# Design review: a nanobody against a cupin domain protein

The target was a cupin domain protein from the Terrabacteria group, possibly one domain of a longer chain. Its site combined a strand and loop near the N-terminus, a proline-rich loop carrying a glutamate, and neighbouring hydrophobic residues.

Target sequence: MTDEHIALSPAQVLQVRHQSAEALELESIWQPGEPPPRHWHPHQREEFEVLEGELTVEPGRAEPRVLGVGQRVTIAPRTPHRMWNAGPGQARASWRITPPQRTLEQFRFMAQGTALPRAMRMLWAFRNEFRVGPVL

Starting nanobody: EVQLVESGGGVVQPGGSLRLSCAASGFTFRDAFMSWVRQAPGKGPEWVSSIDKGKGRQMYADSVKGRFTISRDNSKNTLYLQMNSLRPEDTALYYCAKDANSWGIGGRSSQGTLVTVSS

Predicted complex (target, then binder):
Amino acid sequence: MTDEHIALSPAQVLQVRHQSAEALELESIWQPGEPPPRHWHPHQREEFEVLEGELTVEPGRAEPRVLGVGQRVTIAPRTPHRMWNAGPGQARASWRITPPQRTLEQFRFMAQGTALPRAMRMLWAFRNEFRVGPVL
Amino acid sequence: EVQLVESGGGVVQPGGSLRLSCAASGFTFRDAFMSWVRQAPGKGPEWVSSIDKGKGRQMYADSVKGRFTISRDNSKNTLYLQMNSLRPEDTALYYCAKDANSWGIGGRSSQGTLVTVSS
């Protein structure tokens, strides 16, 4: 377990728990907010379990679902999705990313700034980890 | 072009009050979820408060509940933060944001106005 905290956005902060050759393990904290952009991962599976509050998830083309404490969701590779906190209070979930690839490096890059030119560099640099737009 | 311009920062004693304003243009303000965010020296950004579209629900971080009030005037395209009972730990650069959960992909934020609470 590490002490590292990564602010991905004003509404989302990560706590890095562990990284091995097999997985990156985090906890994610969401403040109330709007849905983020839909995105997908070419090669990674994501597993979430809600630890606090409620988390809204849109997996694939399905209707949004609200997950409460103890509920889980798994996102397969190449599946567009997004998740956010539509409630009035804080939400927290465990997050396991398999394989880890360069995703921790990606998160650190995102935390250094949010200007549009930097977001474009992030999308290019980490195109094997993170995509927006249609699955091709 | 989305523009957000904030004002109202300054130096104030503990226990004092300030009112921040954020003038918006380039989008349909009444339809936007709007937020105030602050960043203290040496720390990452911290969500302070949000207000839903229209005359929507106000939401607050626990650290500011009861002291800060977010509001919006949709006729003036302006977002407000009334900050009362200010404490030294409220010292930060305060900025407003449209779509604060966007990771830089389509979201926008203002430059920020410095609030300093000290005796």
């Amino acid at each position: 377990m590490t002490d590292e905290h990564i602010a991905l956005s004003p509404a989302q902060v990560l706590q890095v728990r562990h990284q091995s050759a097999e997985a990156l393990e985090l906890e994610s904290i969401w403040q109330p907010g709007e849905p983020p952009p839909r995105h997908w991962h070419p090669h990674q599976r994501e597993e979430f379990e809600v630890l606090e509050g409620e988390l809204t998830v849109e997996p694939g083309r399905a209707e949004p679902r609200v997950l409460g404490v103890g509920q889980r969701v798994t996102i397969a590779p190449r599946t567009p999705h997004r998740m956010w906190n539509a409630g009035p209070g804080q939400a927290r979930a465990s997050w396991r990313i398999t394989p880890p690839q360069r995703t921790l490096e990606q998160f650190r890059f995102m935390a250094q700034g949010t200007a549009l030119p930097r977001a474009m560099r992030m999308l290019w640099a980490f195109r094997n980890e993170f995509r927006v737009g249609p699955v091709l | 072009e989305v523009q957000l311009v904030e004002s109202g920062g300054g130096v104030v004693q503990p226990g004092g009050s300030l009112r921040l304003s954020c003038a918006a243009s380039g989008f349909t303000f009444r339809d936007a979820f709007m937020s105030w965010v602050r960043q203290a020296p040496g720390k990452g950004p911290e969500w302070v408060s949000s207000i839903d579209k229209g005359k929507g629900r106000q939401m607050y971080a626990d650290s500011v509940k009861g002291r800060f009030t977010i509001s919006r005037d949709n006729s003036k395209n302006t977002l407000y933060l009334q900050m009362n009972s200010l404490r030294p730990e409220d010292t930060a650069l305060y900025y407003c944001a449209k779509d604060a959960n966007s990771w830089g992909i389509g979201g926008r934020s203002s430059q920020g106005t410095l609030v300093t609470v000290s005796s």

All structures and outcomes were computed rather than measured, with binding judged by scoring the interface of each predicted complex. Numbering is sequential along each chain and follows no antibody scheme.

In the starting model, binder Phe33, Trp47 and Met59 gathered around target Pro32, while framework residues Pro45 and Val37 met target Ala7 and Pro10. The binder's CDR3 lay between target Ser9 and Glu34, and its Trp103 rested against target Leu8, Pro36, Pro37, His39, Met110 and Phe130. Each round modified the working design, meaning the best so far, and was compared with it.

## CDR2 near target Pro32 and Pro88, and the CDR3 loop

Round 1 changed binder arginine 57 to isoleucine, and predicted affinity fell. The arginine, in CDR2, had hydrogen-bonded to the backbone of target Ala86, which an isoleucine side chain cannot do. The variant could not be placed reliably, so it was unclear whether that bond was the reason.

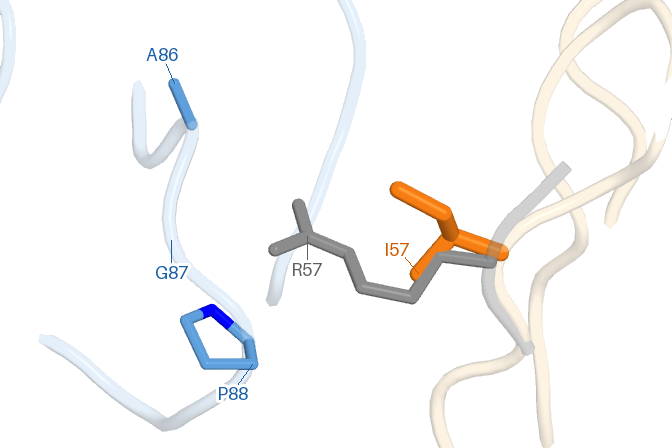
Arginine 57 to isoleucine, overlaid on the earlier pose, with the old side chain gray, the new one orange and target Ala86, Gly87 and Pro88 blue. Each close-up shows one of several predicted models, with close polar atoms joined by dashes; the text counts only contacts that most of the models share.

Round 2 paired asparagine 101 to histidine with serine 102 to tyrosine in CDR3, and the variant was predicted to bind worse. Asn101 had hydrogen-bonded to target Ser9 and the Glu34 backbone, while Ser102 only grazed target Pro37. Two rings may have been too bulky here, although the new pose was uncertain.

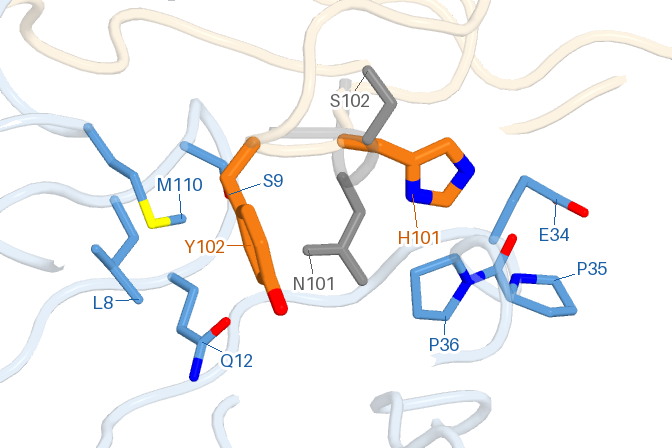
Asparagine 101 to histidine and serine 102 to tyrosine, with target residues including Ser9, Glu34 and Pro36.

In round 3, asparagine 101 to leucine alone was inferior by the score. Leucine is close to asparagine in size but lacks the amide that had linked target Ser9 and Glu34. No dependable pose emerged, but the result suggested that polar bonding mattered at this position.

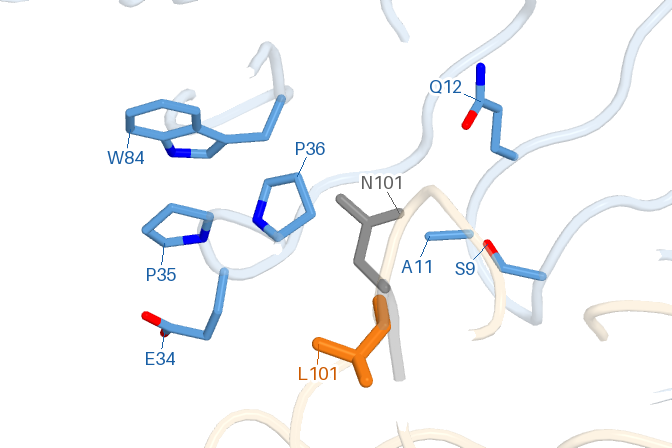
Asparagine 101 to leucine, near target Ser9, Ala11 and Glu34.

Round 4 combined serine 50 to valine with arginine 57 to tyrosine and lowered predicted affinity. Binder Ser50 had only brushed target Pro32, and Arg57 had reached the target's Ala86 backbone. With the variant's placement unresolved, neither CDR2 substitution could be singled out. The starting nanobody remained the working design.

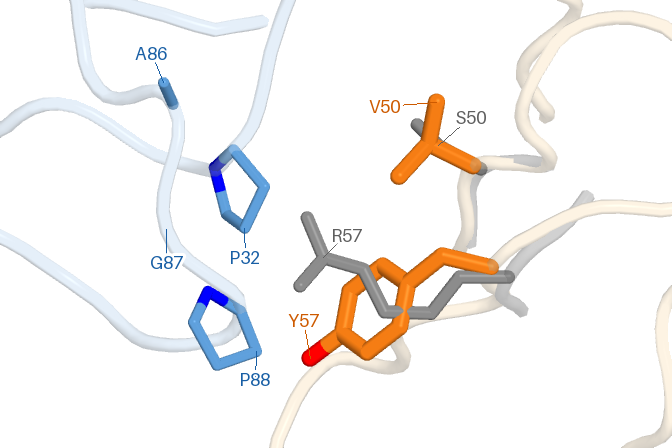
Serine 50 to valine and arginine 57 to tyrosine, overlaid on the earlier pose beside target Pro32, Ala86 and Pro88.

Round 5 changed methionine 59 to phenylalanine, and the nanobody was predicted to bind better. Both side chains packed against target Pro32 and Pro88. Aromatic faces stack well on proline rings, so the rigid phenyl group probably fitted the same partners better than the flexible methionine had. Phe59 entered the working design.

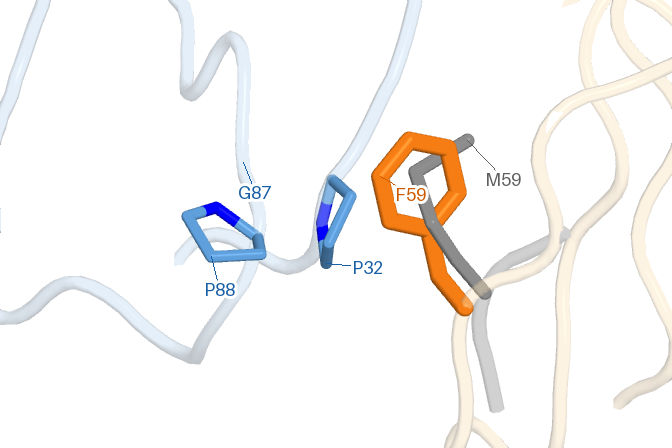
Methionine 59 to phenylalanine, with target Pro32, Gly87 and Pro88.

Round 6 brought arginine 30 to serine together with alanine 100 to tryptophan, and predicted affinity fell sharply. Arg30, in CDR1, had no consistent target contact. Ala100 had nestled against target Pro10 and Ala11, its backbone hydrogen-bonded to Ser9 and Ala11. Crowding by tryptophan therefore seemed the likelier cause, but the substitutions were not separated and the pose was unreliable.

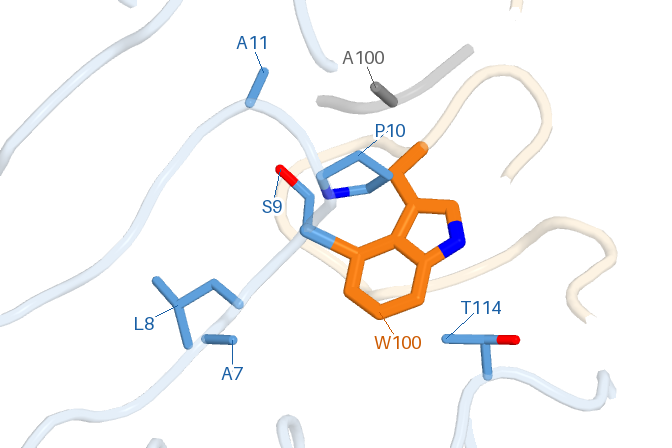
Alanine 100 to tryptophan, with target residues including Ser9, Pro10 and Ala11.

Phenylalanine 59 to tyrosine, in round 7, was inferior by the score. It added only a hydroxyl to the ring lying on target Pro32 and Pro88. That polar group may have lacked a partner between the prolines, though the model was too uncertain to show this.

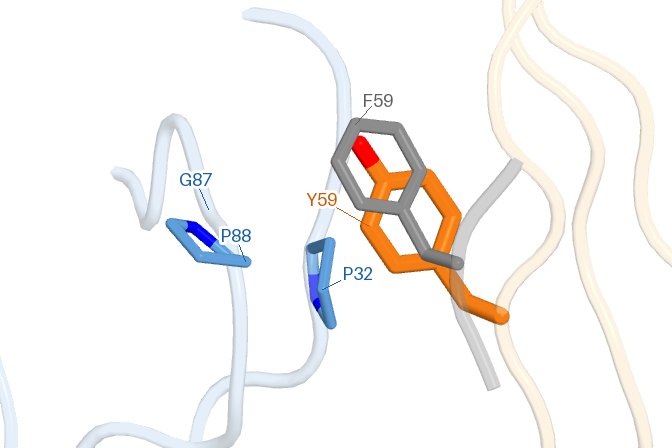
Phenylalanine 59 to tyrosine, beside target Pro32, Gly87 and Pro88.

Round 8 changed asparagine 101 to aspartate, which was predicted to bind far worse. In the working design, Asn101 hydrogen-bonded to the backbone of target Glu34 and touched Pro36. Aspartate keeps the shape but loses the hydrogen-bond donor and brings a negative charge toward Glu34. Without a trustworthy pose, both remained plausible explanations.

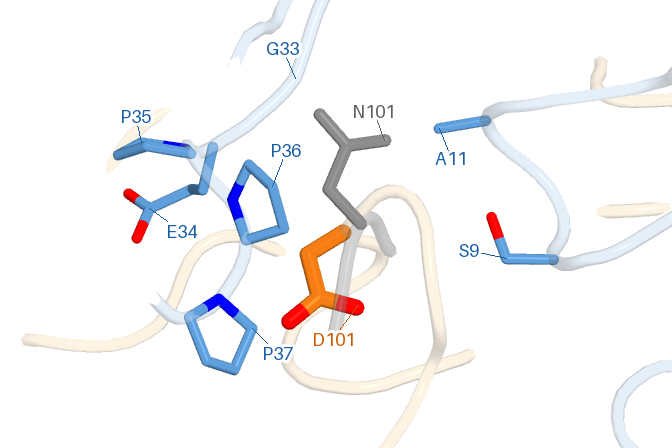
Asparagine 101 to aspartate, near target Ser9, Glu34 and Pro36.

## Around the target's Pro32 to Pro37 loop

In round 9, serine 50 to leucine and serine 102 to lysine sent predicted affinity steeply down. The two binder serines had made only glancing contact with target Pro32 and Pro37, respectively. The variant had no well-defined placement, and one reading was that light contact had not meant room for longer side chains.

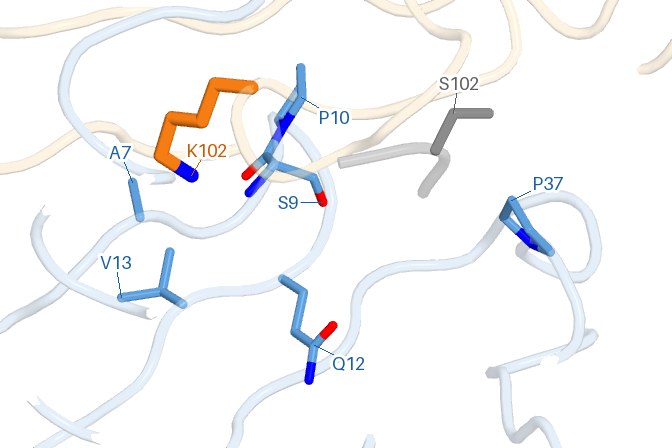
Serine 102 to lysine, overlaid on the earlier pose near target Ser9, Gln12 and Pro37.

Round 10, phenylalanine 33 to arginine with serine 50 to tyrosine, was far inferior by the score. Phe33, in CDR1, had covered target Pro32, Gly33 and Glu34. Arginine could in principle pair with Glu34, but no credible pose supported that. Losing the ring at 33, adding bulk at 50, or both could have been responsible.

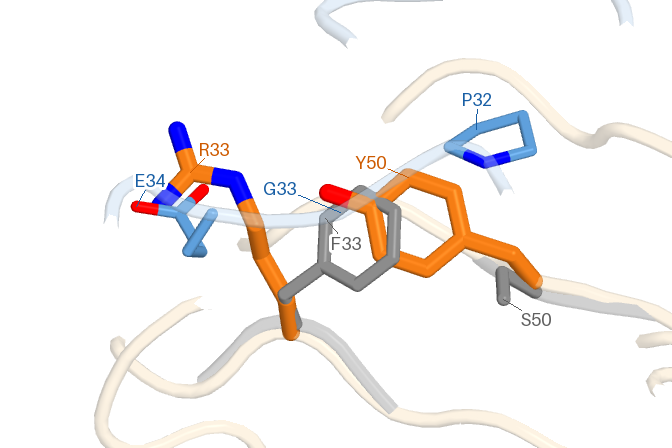
Phenylalanine 33 to arginine and serine 50 to tyrosine, overlaid on the earlier pose with target Pro32, Gly33 and Glu34.

Round 11 joined phenylalanine 59 to tryptophan with serine 102 to lysine, and the result was predicted to bind much worse. The indole may have been too large for the spot between target Pro32 and Pro88. However, binder Lys102 had also featured in round 9, and the uncertain model could not distinguish their effects.

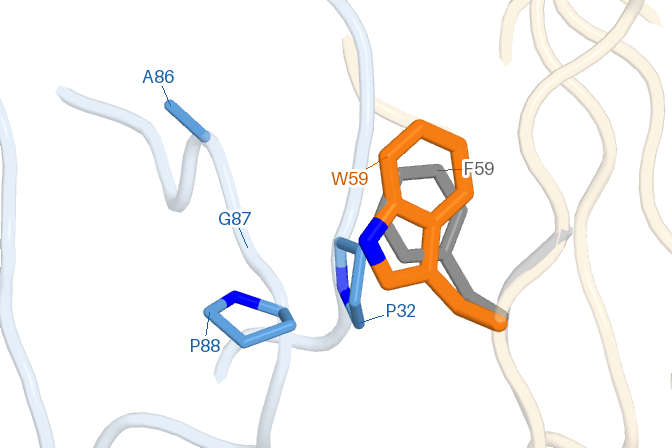
Phenylalanine 59 to tryptophan, overlaid on the earlier pose near target Pro32, Ala86 and Pro88.

Round 12 combined phenylalanine 33 to tryptophan with serine 102 to threonine, and predicted affinity rose sharply. Trp33 covered the same target stretch, Pro32 to Glu34, plausibly more fully with its broader ring. Thr102 skimmed target Ser9, Pro10 and Glu34 instead of Pro37. The backbone of binder Ala100 gained a hydrogen bond to target Glu34, and binder Asp52 no longer sat close to that like charge. In exchange, Ala100 lost its packing on target Pro10, and binder Trp103 its hydrogen bond to target Gln12. Both substitutions were carried forward, and neither could be credited alone.

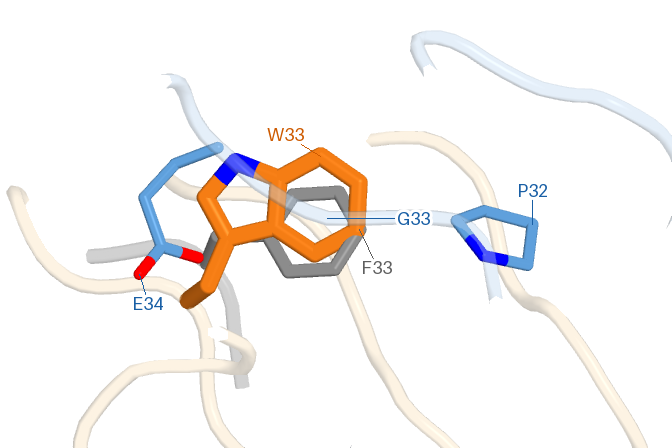
Phenylalanine 33 to tryptophan, with target Pro32, Gly33 and Glu34.

With glutamine 58 to threonine and glycine 104 to valine, round 13 was far inferior by the score. Position 58 had no stable target contact before or after. Gly104 had lightly touched target Leu8, Gly113 and Thr114, whereas valine packed against Pro36 and Pro37. Meanwhile, binder Ala100 lost its backbone bond to target Glu34, suggesting that the added packing came at the expense of CDR3's fit.

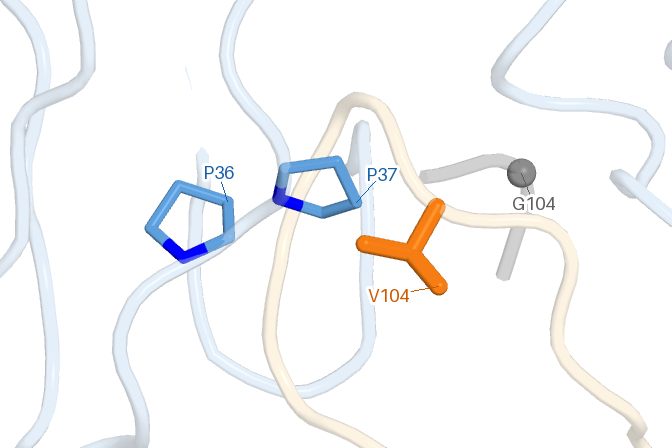
Glycine 104 to valine, with the old binder overlaid on the new pose beside target Pro36 and Pro37.

Round 14 changed aspartate 52 to serine, and the variant was superior by the score. Neither residue contacted the target consistently, and binder Arg57 lost its bond to target Ala86, so the contacts did not explain the gain. Removing a negative charge may have eased longer-range repulsion from target Glu34. Ser52 joined the working design.

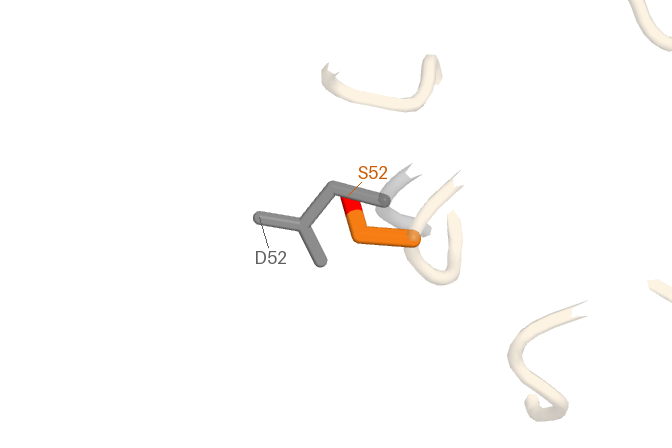
Aspartate 52 to serine, with no target residue near enough to be drawn.

## Between target Ser9 to Ala11 and Glu34

Alanine 100 to histidine, in round 15, caused a large fall in predicted affinity. The alanine's backbone had hydrogen-bonded to target Ser9, Ala11 and Glu34, bridging both segments of the site. Although the variant could not be positioned with confidence, a ring probably obstructed that close approach, consistent with round 6.

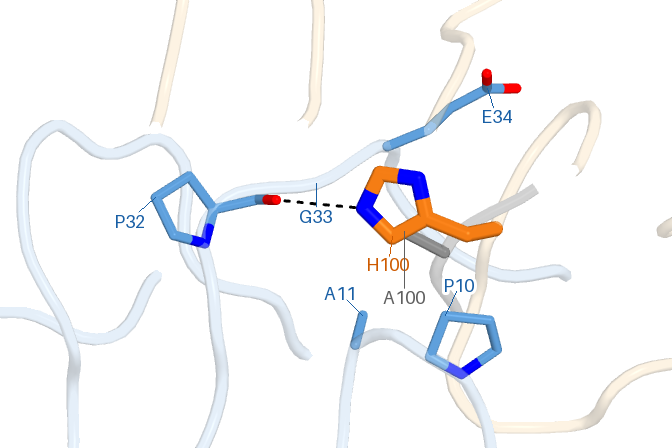
Alanine 100 to histidine, near target Pro10, Ala11, Pro32 and Glu34.

Round 16 changed tryptophan 33 to glutamine, and the nanobody was predicted to bind far worse. A flexible polar side chain replaced the flat surface over target Pro32, Gly33 and Glu34, and no reliable pose resulted. Together with rounds 10 and 12, this suggested a preference for an aromatic face here.

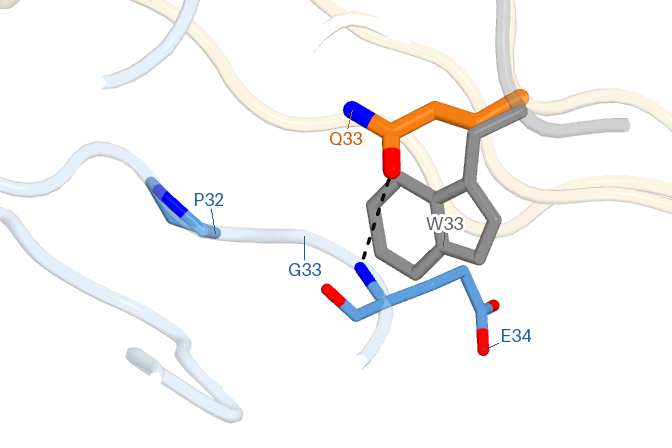
Tryptophan 33 to glutamine, beside target Pro32, Gly33 and Glu34.

In round 17, alanine 97 to tyrosine was markedly inferior by the score. Both residues packed on target Pro10, but the nanobody shifted, presumably to accommodate the ring. Binder Asn101 gained contact with target Pro36, and the backbone of binder Thr102 bonded to target Ser9 and Glu34. These gains apparently did not offset losing binder Pro45's contact with target Ala7 and binder Ala100's backbone bonds to target Ser9 and Ala11.

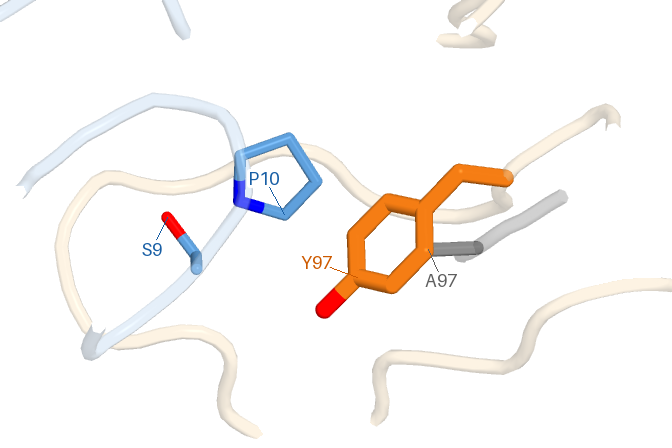
Alanine 97 to tyrosine, with target Ser9 and Pro10.

Round 18 returned phenylalanine 59 to methionine and threonine 102 to serine, and predicted affinity dropped steeply. Met59 kept contact with target Pro32 but not Pro88, while Ser102 hydrogen-bonded to target Glu34 through backbone and side chain. Binder Ala100 regained packing on target Pro10 but lost its backbone bond with Ala11. The fall agreed with round 5, though each substitution's share was unknown, and neither was kept.

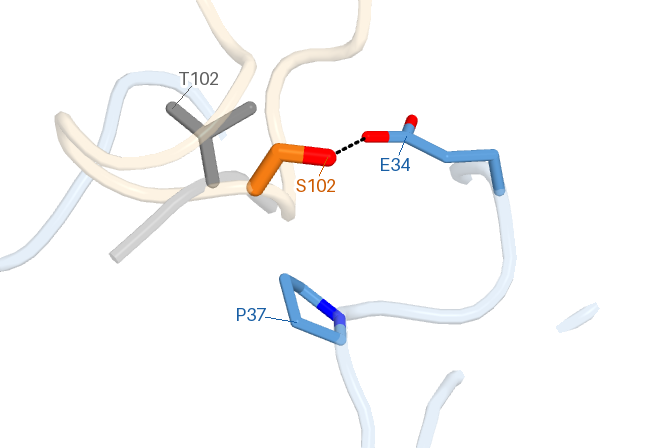
Threonine 102 to serine, with target Glu34 and Pro37.

## The interface as a whole

The best design was the working design from round 14. It carried phenylalanine 33 to tryptophan, aspartate 52 to serine, methionine 59 to phenylalanine and serine 102 to threonine. It was predicted to bind far better than the start, and its interface was modelled with moderate confidence.

Final nanobody: EVQLVESGGGVVQPGGSLRLSCAASGFTFRDAWMSWVRQAPGKGPEWVSSISKGKGRQFYADSVKGRFTISRDNSKNTLYLQMNSLRPEDTALYYCAKDANTWGIGGRSSQGTLVTVSS

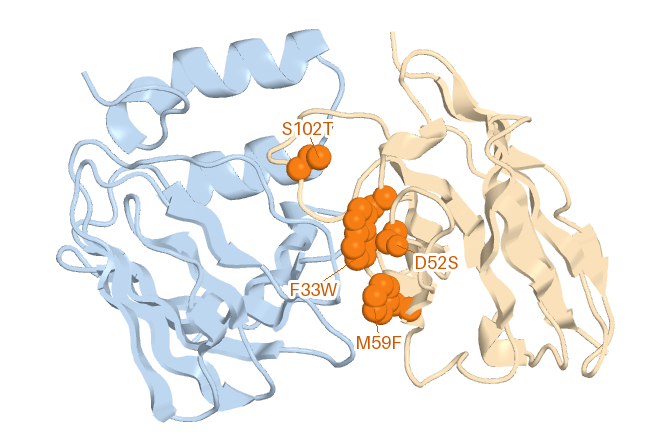
The final complex, with the target pale blue, the binder pale orange and side chains that differ from the start as orange spheres.

The predictions favored aromatic faces against the target's prolines. Binder Trp33 covered target Pro32 to Glu34, and binder Phe59 spanned target Pro32 and Pro88, where it outscored methionine and tyrosine. Several framework contacts persisted but were never varied: Trp47 on target Gln31 and Pro32, Trp103 on target Leu8, Pro37, Met110 and Phe130, and Val37 and Pro45 on target Pro10 and Ala7. In the final model, the backbone of binder Gly106 also bonded to target Thr114.

In CDR3, the predictions favored compact residues, probably because they let the backbone reach target Ser9, Ala11 and Glu34. That meant alanine at 97 and 100, a neutral hydrogen-bonding asparagine at 101, and threonine at 102, which was never tested alone. Serine was preferred to aspartate at binder position 52, while binder Asp99 remained an untested like charge near target Glu34.

The predictions argued against rings at binder positions 97 and 100, an acid or leucine at 101, and loss of the aromatic at 33. Larger residues at 50 and 104, and lysine or tyrosine at 102, also fared poorly, though only in paired substitutions. Overall, they favored improving existing ring contacts while keeping the CDR3 backbone close to the target.